A nanobody against a Chitinophagaceae fibronectin type III domain-containing protein

The nanobody covers a surface formed by two loops and the neighboring strands of a fibronectin type III domain-containing protein from a Chitinophagaceae bacterium. The patch mixes acidic side chains, prolines, exposed backbone and a few hydrophobic residues. All structures and outcomes here are a model's predictions and have not been verified by experiment.

Target sequence: MKNFLLLLCVIASVAATPNPLKPELLAAKASSSLTPAFQNLHLHKQGRGVKLQWTINEASAVTSFTIESTYEDPGDIYSNWTVKMNIPSDNKRINMCSDVQNIYQGQVYYRITAHTTGGDIVSEPIPLFID

Starting nanobody: QVQLQESGGGLVQAGGSLRLSCAASGTTFIINQMGWYRQAPGKEREFVAAIYLGGSPYYADSVKGRFTISRDNAKNTVYLQMNSLKPEDTAVYYCAVTLAGQRSSKKDAYWGQGTQVTVSS

Backbone model:
Amino acid sequence: MKNFLLLLCVIASVAATPNPLKPELLAAKASSSLTPAFQNLHLHKQGRGVKLQWTINEASAVTSFTIESTYEDPGDIYSNWTVKMNIPSDNKRINMCSDVQNIYQGQVYYRITAHTTGGDIVSEPIPLFID
Amino acid sequence: QVQLQESGGGLVQAGGSLRLSCAASGTTFIINQMGWYRQAPGKEREFVAAIYLGGSPYYADSVKGRFTISRDNAKNTVYLQMNSLKPEDTAVYYCAVTLAGQRSSKKDAYWGQGTQVTVSS
């Protein structure tokens, strides 16, 4: 009698087992701000090209970078950005490249996209006036 | 999934001021760019102002010196302070945001429903 009642109580307890135990915890973990961030973005005209240097924290999460430029307003989401290059990440915090193609006079803006395992991170536009 | 709620529109006399707000919710992603666009009757939607996560602002030439954009990153809210309003500022003003994080390479923006601004002579 005691053992039979214990078995029935155990079966009822199994039916009360919580279901998706940690979906909110998984979502909160996924929303953690260990996302890479750009620091110390710098560019200048060098020879017939533009030299770019940037620092990114959490460099090991970055798989590649895309460098883009525009002569249009960088605040307008309808502005056209030209892909200048795609660079595989070498997991270094400090990164450099040179853009030597189709450099025109005027106000240019560059942006860098870090492609990460958690999605894309886009830098703020960096201005350069080319006279 | 991202929800944008604009507020602060209305009717104002020329020379007056309005402050628009747009609160973003329904996302765990970091909001990269927040901005304002406007559409007057019979015209295409046009850029007004944008502000990046780091606080760098951009303005259309027609509003420079009169409008100021700002954001509160803790509240995912963007503001547009509109001063010295003119009748030609009359339009529906739309909030737009772009996300950072897990969204790959798409340049899509999320849009609010718009708020009417009317500037009378």
């Amino acid at each position: 009698m005691k053992n039979f009642l214990l078995l029935l109580c155990v079966i009822a307890s199994v039916a009360a087992t919580p279901n998706p135990l940690k979906p909110e915890l998984l979502a909160a973990k996924a929303s953690s701000s260990l996302t890479p961030a750009f620091q110390n973005l710098h560019l200048h005209k060098q020879g017939r090209g533009v030299k770019l240097q940037w620092t990114i924290n959490e460099a090991s999460a970055v798989t590649s970078f895309t460098i883009e430029s525009t002569y249009e307003d960088p605040g307008d989401i309808y502005s056209n950005w030209t892909v200048k290059m795609n660079i595989p990440s070498d997991n270094k915090r400090i990164n450099m490249c040179s853009d030597v193609q189709n450099i025109y006079q005027g106000q240019v803006y560059y942006r860098i996209t870090a492609h990460t395992t958690g999605g894309d991170i886009v830098s703020e536009p960096i201005p350069l006036f080319i006279d | 999934q991202v929800q944008l709620q604009e507020s602060g529109g209305g009717l104002v006399q020329a020379g007056g001021s309005l402050r628009l707000s747009c609160a973003a919710s329904g996302t765990t992603f970091i909001i990269n760019q927040m901005g304002w666009y406007r559409q007057a009757p019979g015209k295409e939607r046009e850029f007004v102002a944008a502000i990046y996560l780091g606080g760098s602002p951009y303005y259309a030439d027609s509003v420079k010196g009169r409008f100021t954009i700002s954001r509160d990153n803790a509240k995912n809210t963007v503001y547009l302070q509109m001063n010295s309003l003119k009748p030609e500022d009359t339009a529906v003003y739309y909030c737009a945001v772009t996300l950072a994080g897990q969204r790959s390479s798409k340049k899509d923006a999320y849009w609010g429903q718009g708020t009417q601004v009317t500037v009378s002579s």

At the start, binder Q33, Y37 and Y52 hydrogen-bond to the backbone of the target loop D73 to Y78, while binder F47, A50, Y58 and W111 rest against it. Binder CDR2 also meets target E124 and P125 in the other loop. Each round mutates the parent, the best design so far.

Round 1 changes G to D at position 54, Y to Q at position 58 and S to R at position 104. Predicted binding is greatly reduced. The model cannot place the variant reliably. An acid beside target E124 and the loss of a ring against target P74, G75 and P125 are plausible causes, but the mutations cannot be separated.

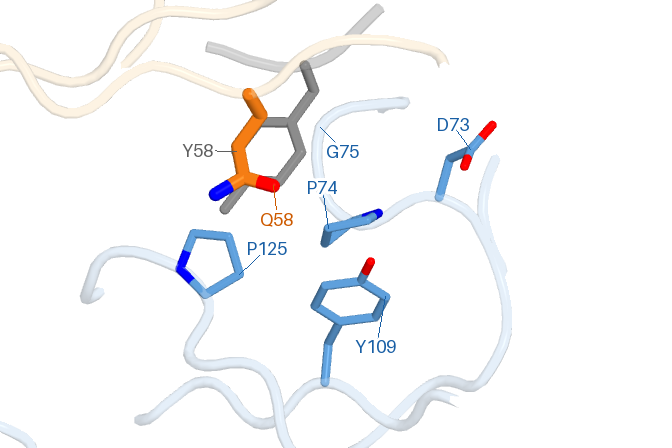
Y to Q at position 58 near target P74, G75 and P125, with the old side chain gray, the new one orange and target residues blue. Throughout, dashed lines are the polar contacts of just the one model drawn; the text follows the consensus of the predictions, so the two can differ.

Round 2 changes Y to K at position 52, and the variant is far less likely to bind, by the model. The tyrosine hydrogen-bonds to the backbone of target P74 and lies against E124 and P125. With lysine, no dependable pose emerges, suggesting that a charge complementary to E124 cannot replace the ring.

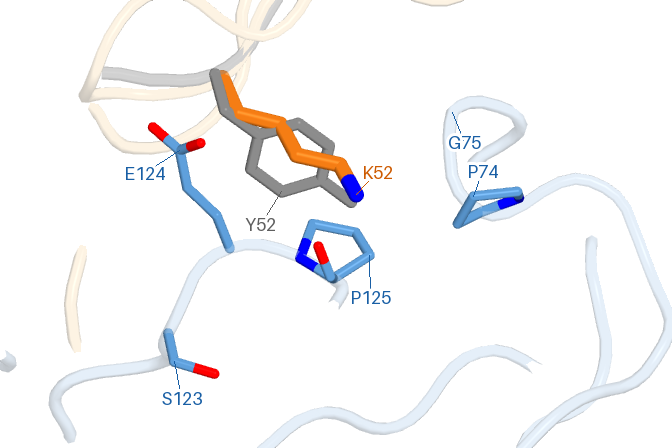
Y to K at position 52, laid onto the parent's pose, near target P74, E124 and P125.

Round 3 pairs Y to R at position 52 with Y to W at position 58. Predicted affinity decreases. Arginine trades the tyrosine's contacts with target P74 and P125 for contacts with V122 and a salt bridge to E124. Tryptophan keeps the old packing and reaches target Y109. The pose moves, however, and binder S56 loses its hydrogen bond to E124, so the gains apparently fail to cover the losses.

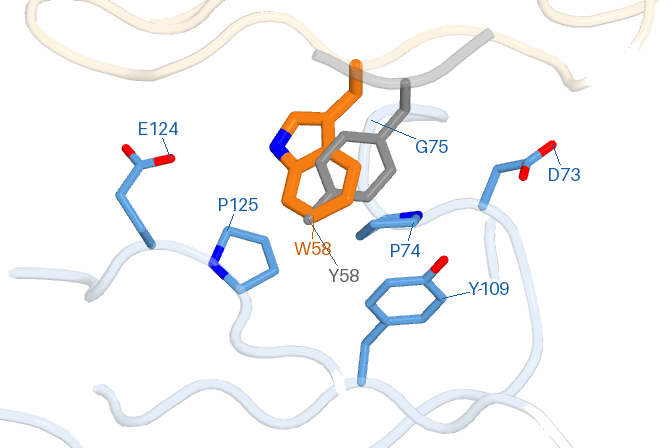
Y to W at position 58, with target P74, G75, Y109 and P125.

Round 4, Y to H at position 52, is computed to be strongly unfavorable. Histidine still meets target E124, but the bond to P74 and the packing against P125 disappear as the binder shifts. The smaller, more polar ring probably cannot span the two loops.

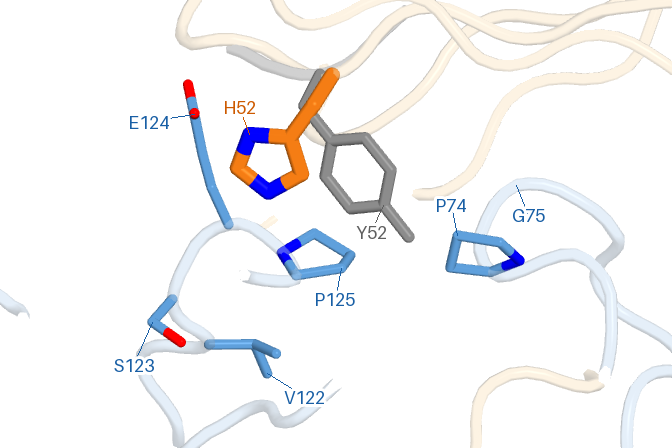
Y to H at position 52, with target P74, E124 and P125.

Round 5 changes Y to M at position 58 and is expected to give a much weaker binder. Methionine touches the same target residues, P74, G75 and P125, though the pose moves. Those contacts do not explain the loss; a flat ring may support the loop better than a flexible chain.

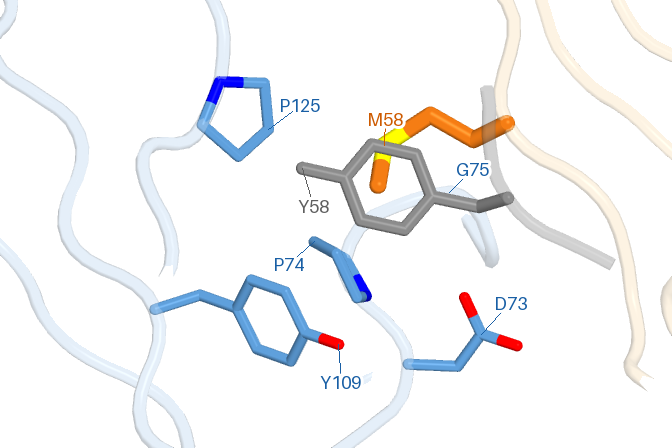
Y to M at position 58, with target P74, G75 and P125.

Round 6 combines N to K at position 32 with Y to G at position 58. Predicted affinity decreases sharply, and no reliable pose is found. Binder N32 only grazes target V122 in the parent, so removing the tyrosine from target P74, G75 and P125 seems the likelier cause, although lysine may contribute.

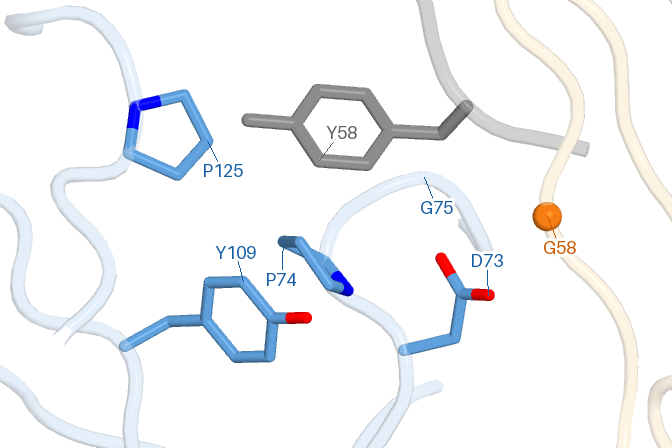
Y to G at position 58, with target P74, G75 and P125.

Round 7 changes S to A at position 104. Predicted binding is improved. Serine has no steady target contact, and alanine only brushes target I77 and R111, but the binder settles differently. Its R103 gains a salt bridge to target E68 and its K106 pairs backbone to backbone with I77, while its Y58 leaves P125. The benefit is probably indirect, through the placement of CDR3. This variant becomes the parent.

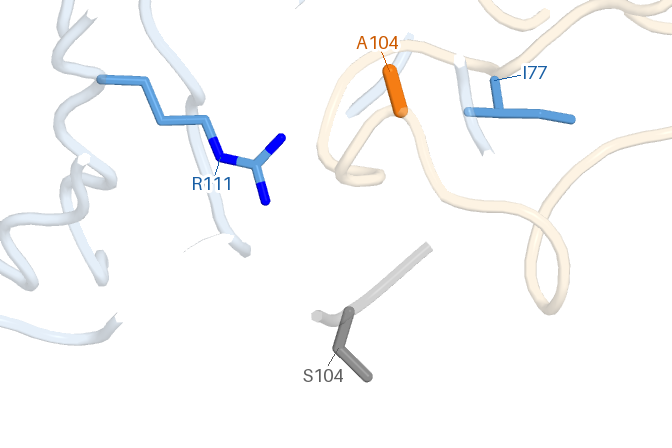
S to A at position 104 near target I77 and R111, with the old binder laid onto the new pose.

Round 8, K to W at position 106, makes binding far less likely, by the model. Tryptophan still touches target I77 but gives up the backbone bond to it and the contact with Y78. In the shifted pose, binder N32 reaches target D120 to V122, while binder Q33 and Y37 lose hydrogen bonds to G75 and I77, respectively. The bulky ring seems to loosen the hold on that loop.

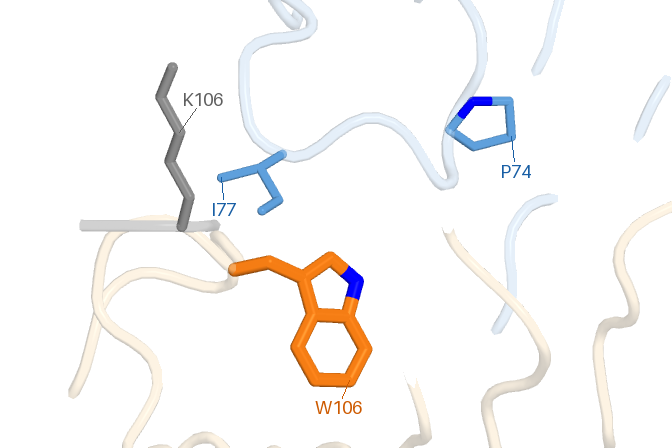
K to W at position 106 near target P74 and I77, with the old binder laid onto the new pose.

Round 9 changes F to W at position 29 and Y to H at position 52. The pair is computed to be highly unfavorable. Neither residue at position 29 holds a target contact. Histidine again loses target P74 and P125, and binder G54 loses its backbone bond to E124. Round 4 suggests that histidine alone could account for the result.

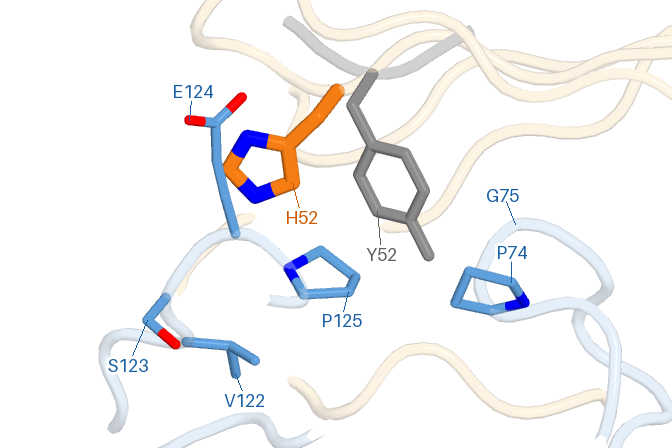
Y to H at position 52, beside target P74, E124 and P125.

Round 10 brings N to Y at position 32, Y to F at position 52 and K to R at position 106. Predicted binding is essentially unchanged, and the parent stays. Binder Y32 gains packing against target V122 and a bond to the S123 backbone. Binder F52 loses the P74 bond but still covers E124 and P125. Binder R106 leaves I77 and Y78 and sits near target R111, another positive charge. Gains and losses may cancel.

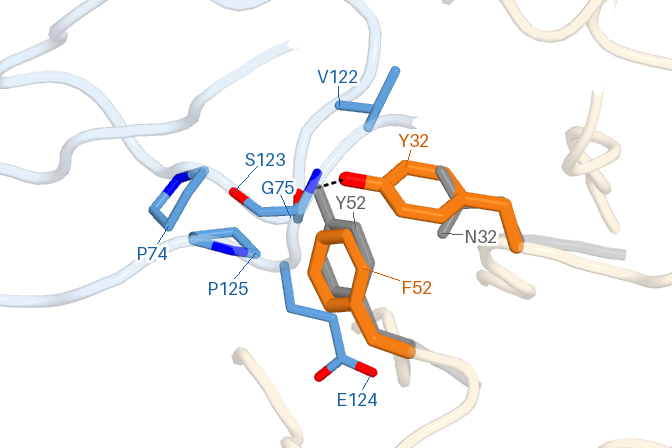
Y to F at position 52 and N to Y at position 32, with target P74, G75 and V122 to P125.

Round 11 pairs N to Y at position 32 with S to Q at position 56. Predicted affinity increases. Where asparagine has no lasting contact, tyrosine lies against target V122 and S123 and bonds to the S123 backbone. Glutamine gives up serine's faint contact with target E124. The tyrosine is the more plausible source of the gain, though it is not tested alone. Both mutations carry forward.

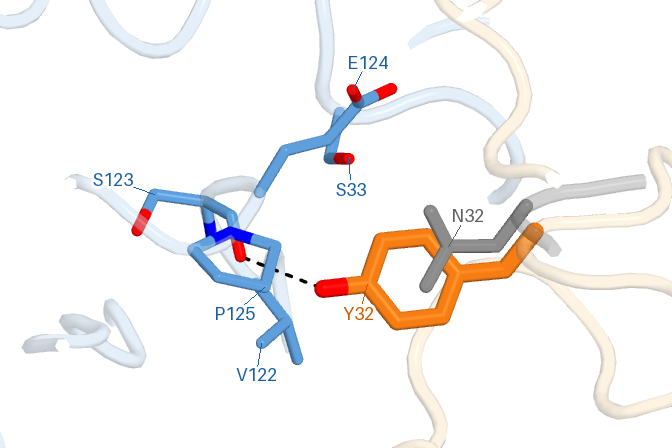
N to Y at position 32, with target V122, S123 and E124.

Round 12 changes I to M at position 30, L to Y at position 53 and G to S at position 54. The result is expected to be a stronger binder. Positions 53 and 54 keep their backbone bonds to target E124, and the serine hydroxyl adds a bond to that acid. Position 30 loses a glancing contact with target S31. The hydroxyl may explain the gain, but all three mutations enter the parent together.

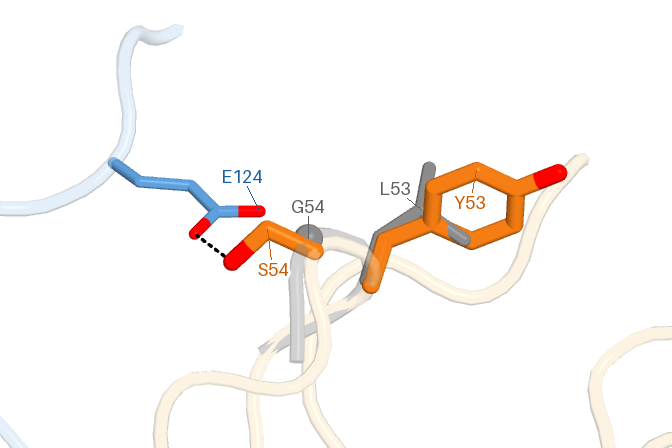
L to Y at position 53 and G to S at position 54 near target E124, with the old binder laid onto the new pose.

Round 13 makes S to E at position 54, Y to W at position 59 and A to I at position 100. Predicted binding is reduced. Glutamate keeps the backbone bond to target E124 but replaces the hydroxyl with a like charge, a likely penalty. Position 59 still only grazes target D73, position 100 moves from skimming A28 to resting against L25, and binder R103 loses contact with V122.

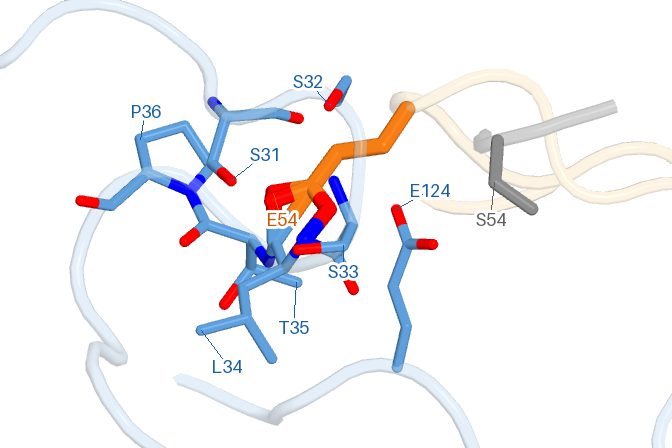
S to E at position 54, with target E124 and S31 to P36.

Round 14 combines A to V at position 96 with S to W at position 105. By the model, this variant is less likely to bind. Both original residues lightly touch target I77; valine does the same, and tryptophan finds no stable partner. The cost may lie in the altered pose, where binder R103 loses its salt bridge to E68 and binder Y37 bonds to D76 instead of the G75 backbone.

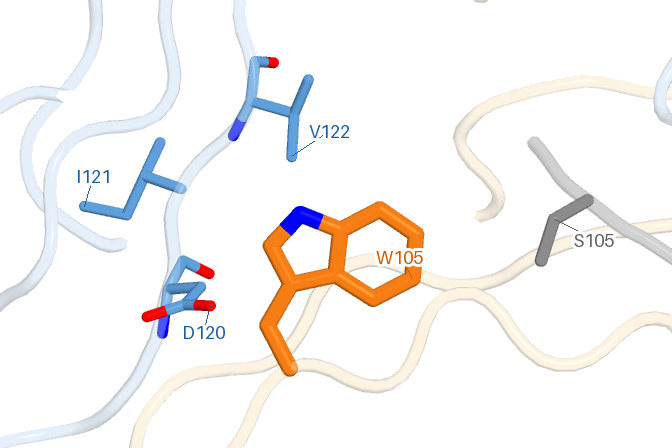
S to W at position 105, with target D120, I121 and V122 and the old binder laid onto the new pose.

Round 15 changes F to Y at position 29, A to G at position 50 and A to R at position 100. Predicted affinity decreases steeply. Position 29 loses the contact it now has with target A28, glycine scarcely reaches target G75, and arginine bonds to the backbone of target P36. The binder shifts, its Q33 and Y37 release G75, and its R103 loses the E68 salt bridge. No single mutation can be blamed.

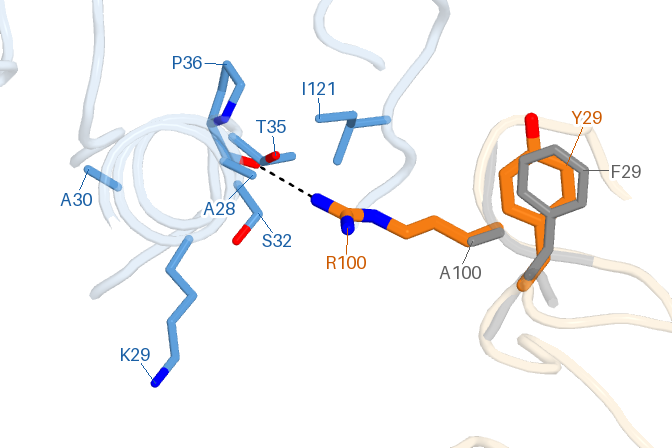
A to R at position 100 and F to Y at position 29, with target A28, T35 and P36.

Round 16, Y to H at position 58 with A to L at position 96, is computed to be unfavorable. Histidine keeps target P74 and G75, and leucine presses more fully against I77. Binder Q56 gains contact with P125, but binder Y37 switches from G75 to D76, K106 loses its I77 bond and W111 leaves Y78. These disturbances along the loop may outweigh the added packing.

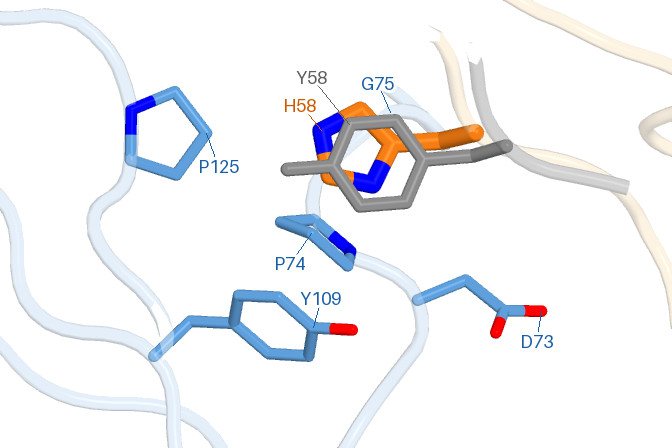
Y to H at position 58, with target P74, G75 and P125.

Round 17 changes F to L at position 29 and Y to F at position 32, leaving predicted binding about the same. Leucine leaves target A28 and skims P23 and E24. Phenylalanine loses the bond to target S123 but keeps the packing along V122 to E124, suggesting that the ring matters more than its hydroxyl. The parent is retained.

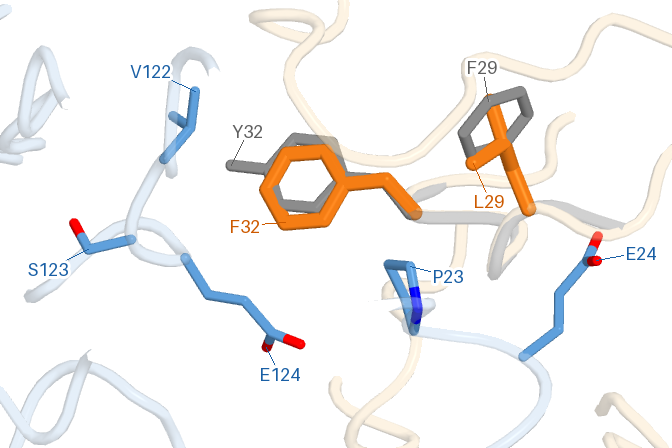
Y to F at position 32 and F to L at position 29, with target P23, E24 and V122 to E124 and the old binder laid onto the new pose.

Round 18 makes F to H at position 29, Y to L at position 58 and Y to M at position 59. A much weaker binder is expected. Histidine loses target A28, while leucine keeps P74 and G75 and position 59 remains marginal at D73. As the pose moves, binder Y53 loses its bond to E124 and binder R103 leaves V122. The result echoes round 5, although position 58 is not isolated here.

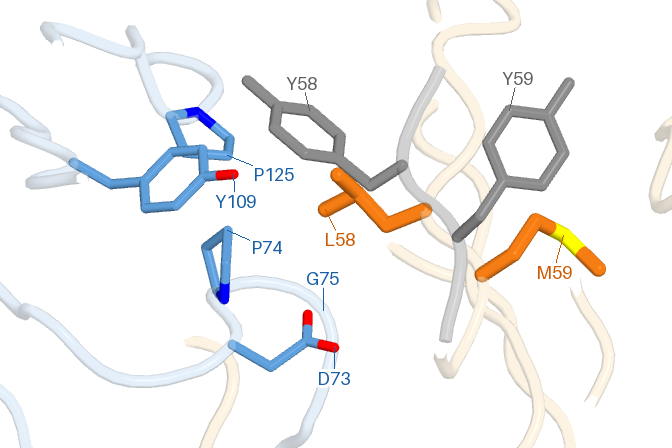
Y to L at position 58 and Y to M at position 59, with target D73, P74 and G75.

The best design comes from round 12, and its predicted binding is greatly improved over the start. Its new residues are M30, Y32, Y53, S54, Q56 and A104.

Final nanobody: QVQLQESGGGLVQAGGSLRLSCAASGTTFMIYQMGWYRQAPGKEREFVAAIYYSGQPYYADSVKGRFTISRDNAKNTVYLQMNSLKPEDTAVYYCAVTLAGQRASKKDAYWGQGTQVTVSS

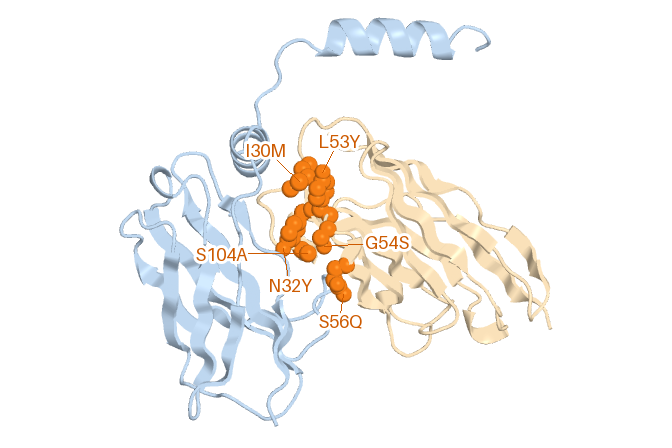
The final complex, with the target pale blue, the binder pale orange and side chains that differ from the start as orange spheres.

The predictions favor a binder that holds both target loops at once. Along target D73 to Y78, that means hydrogen bonds to the backbone from binder Q33, Y37 and K106, with packing from F47, A50 and W111. Binder position 52 favors a six-membered aromatic ring that reaches target E124 and P125: tyrosine, or perhaps phenylalanine, which is tested only in combination. At position 58, every variant lacking tyrosine fares worse, even when similar contacts remain.

Along target V122 to E124, the model favors an aromatic ring at binder position 32 and a small hydrogen-bond donor at position 54, both inferred from combined mutations. In CDR3, it prefers alanine to serine at position 104, with binder R103 bridging to target E68. The predictions argue against an acid at position 54, lysine, arginine or histidine at position 52, and tryptophan at position 106. They also caution against new contacts gained at the expense of hydrogen bonds to the backbone of target G75.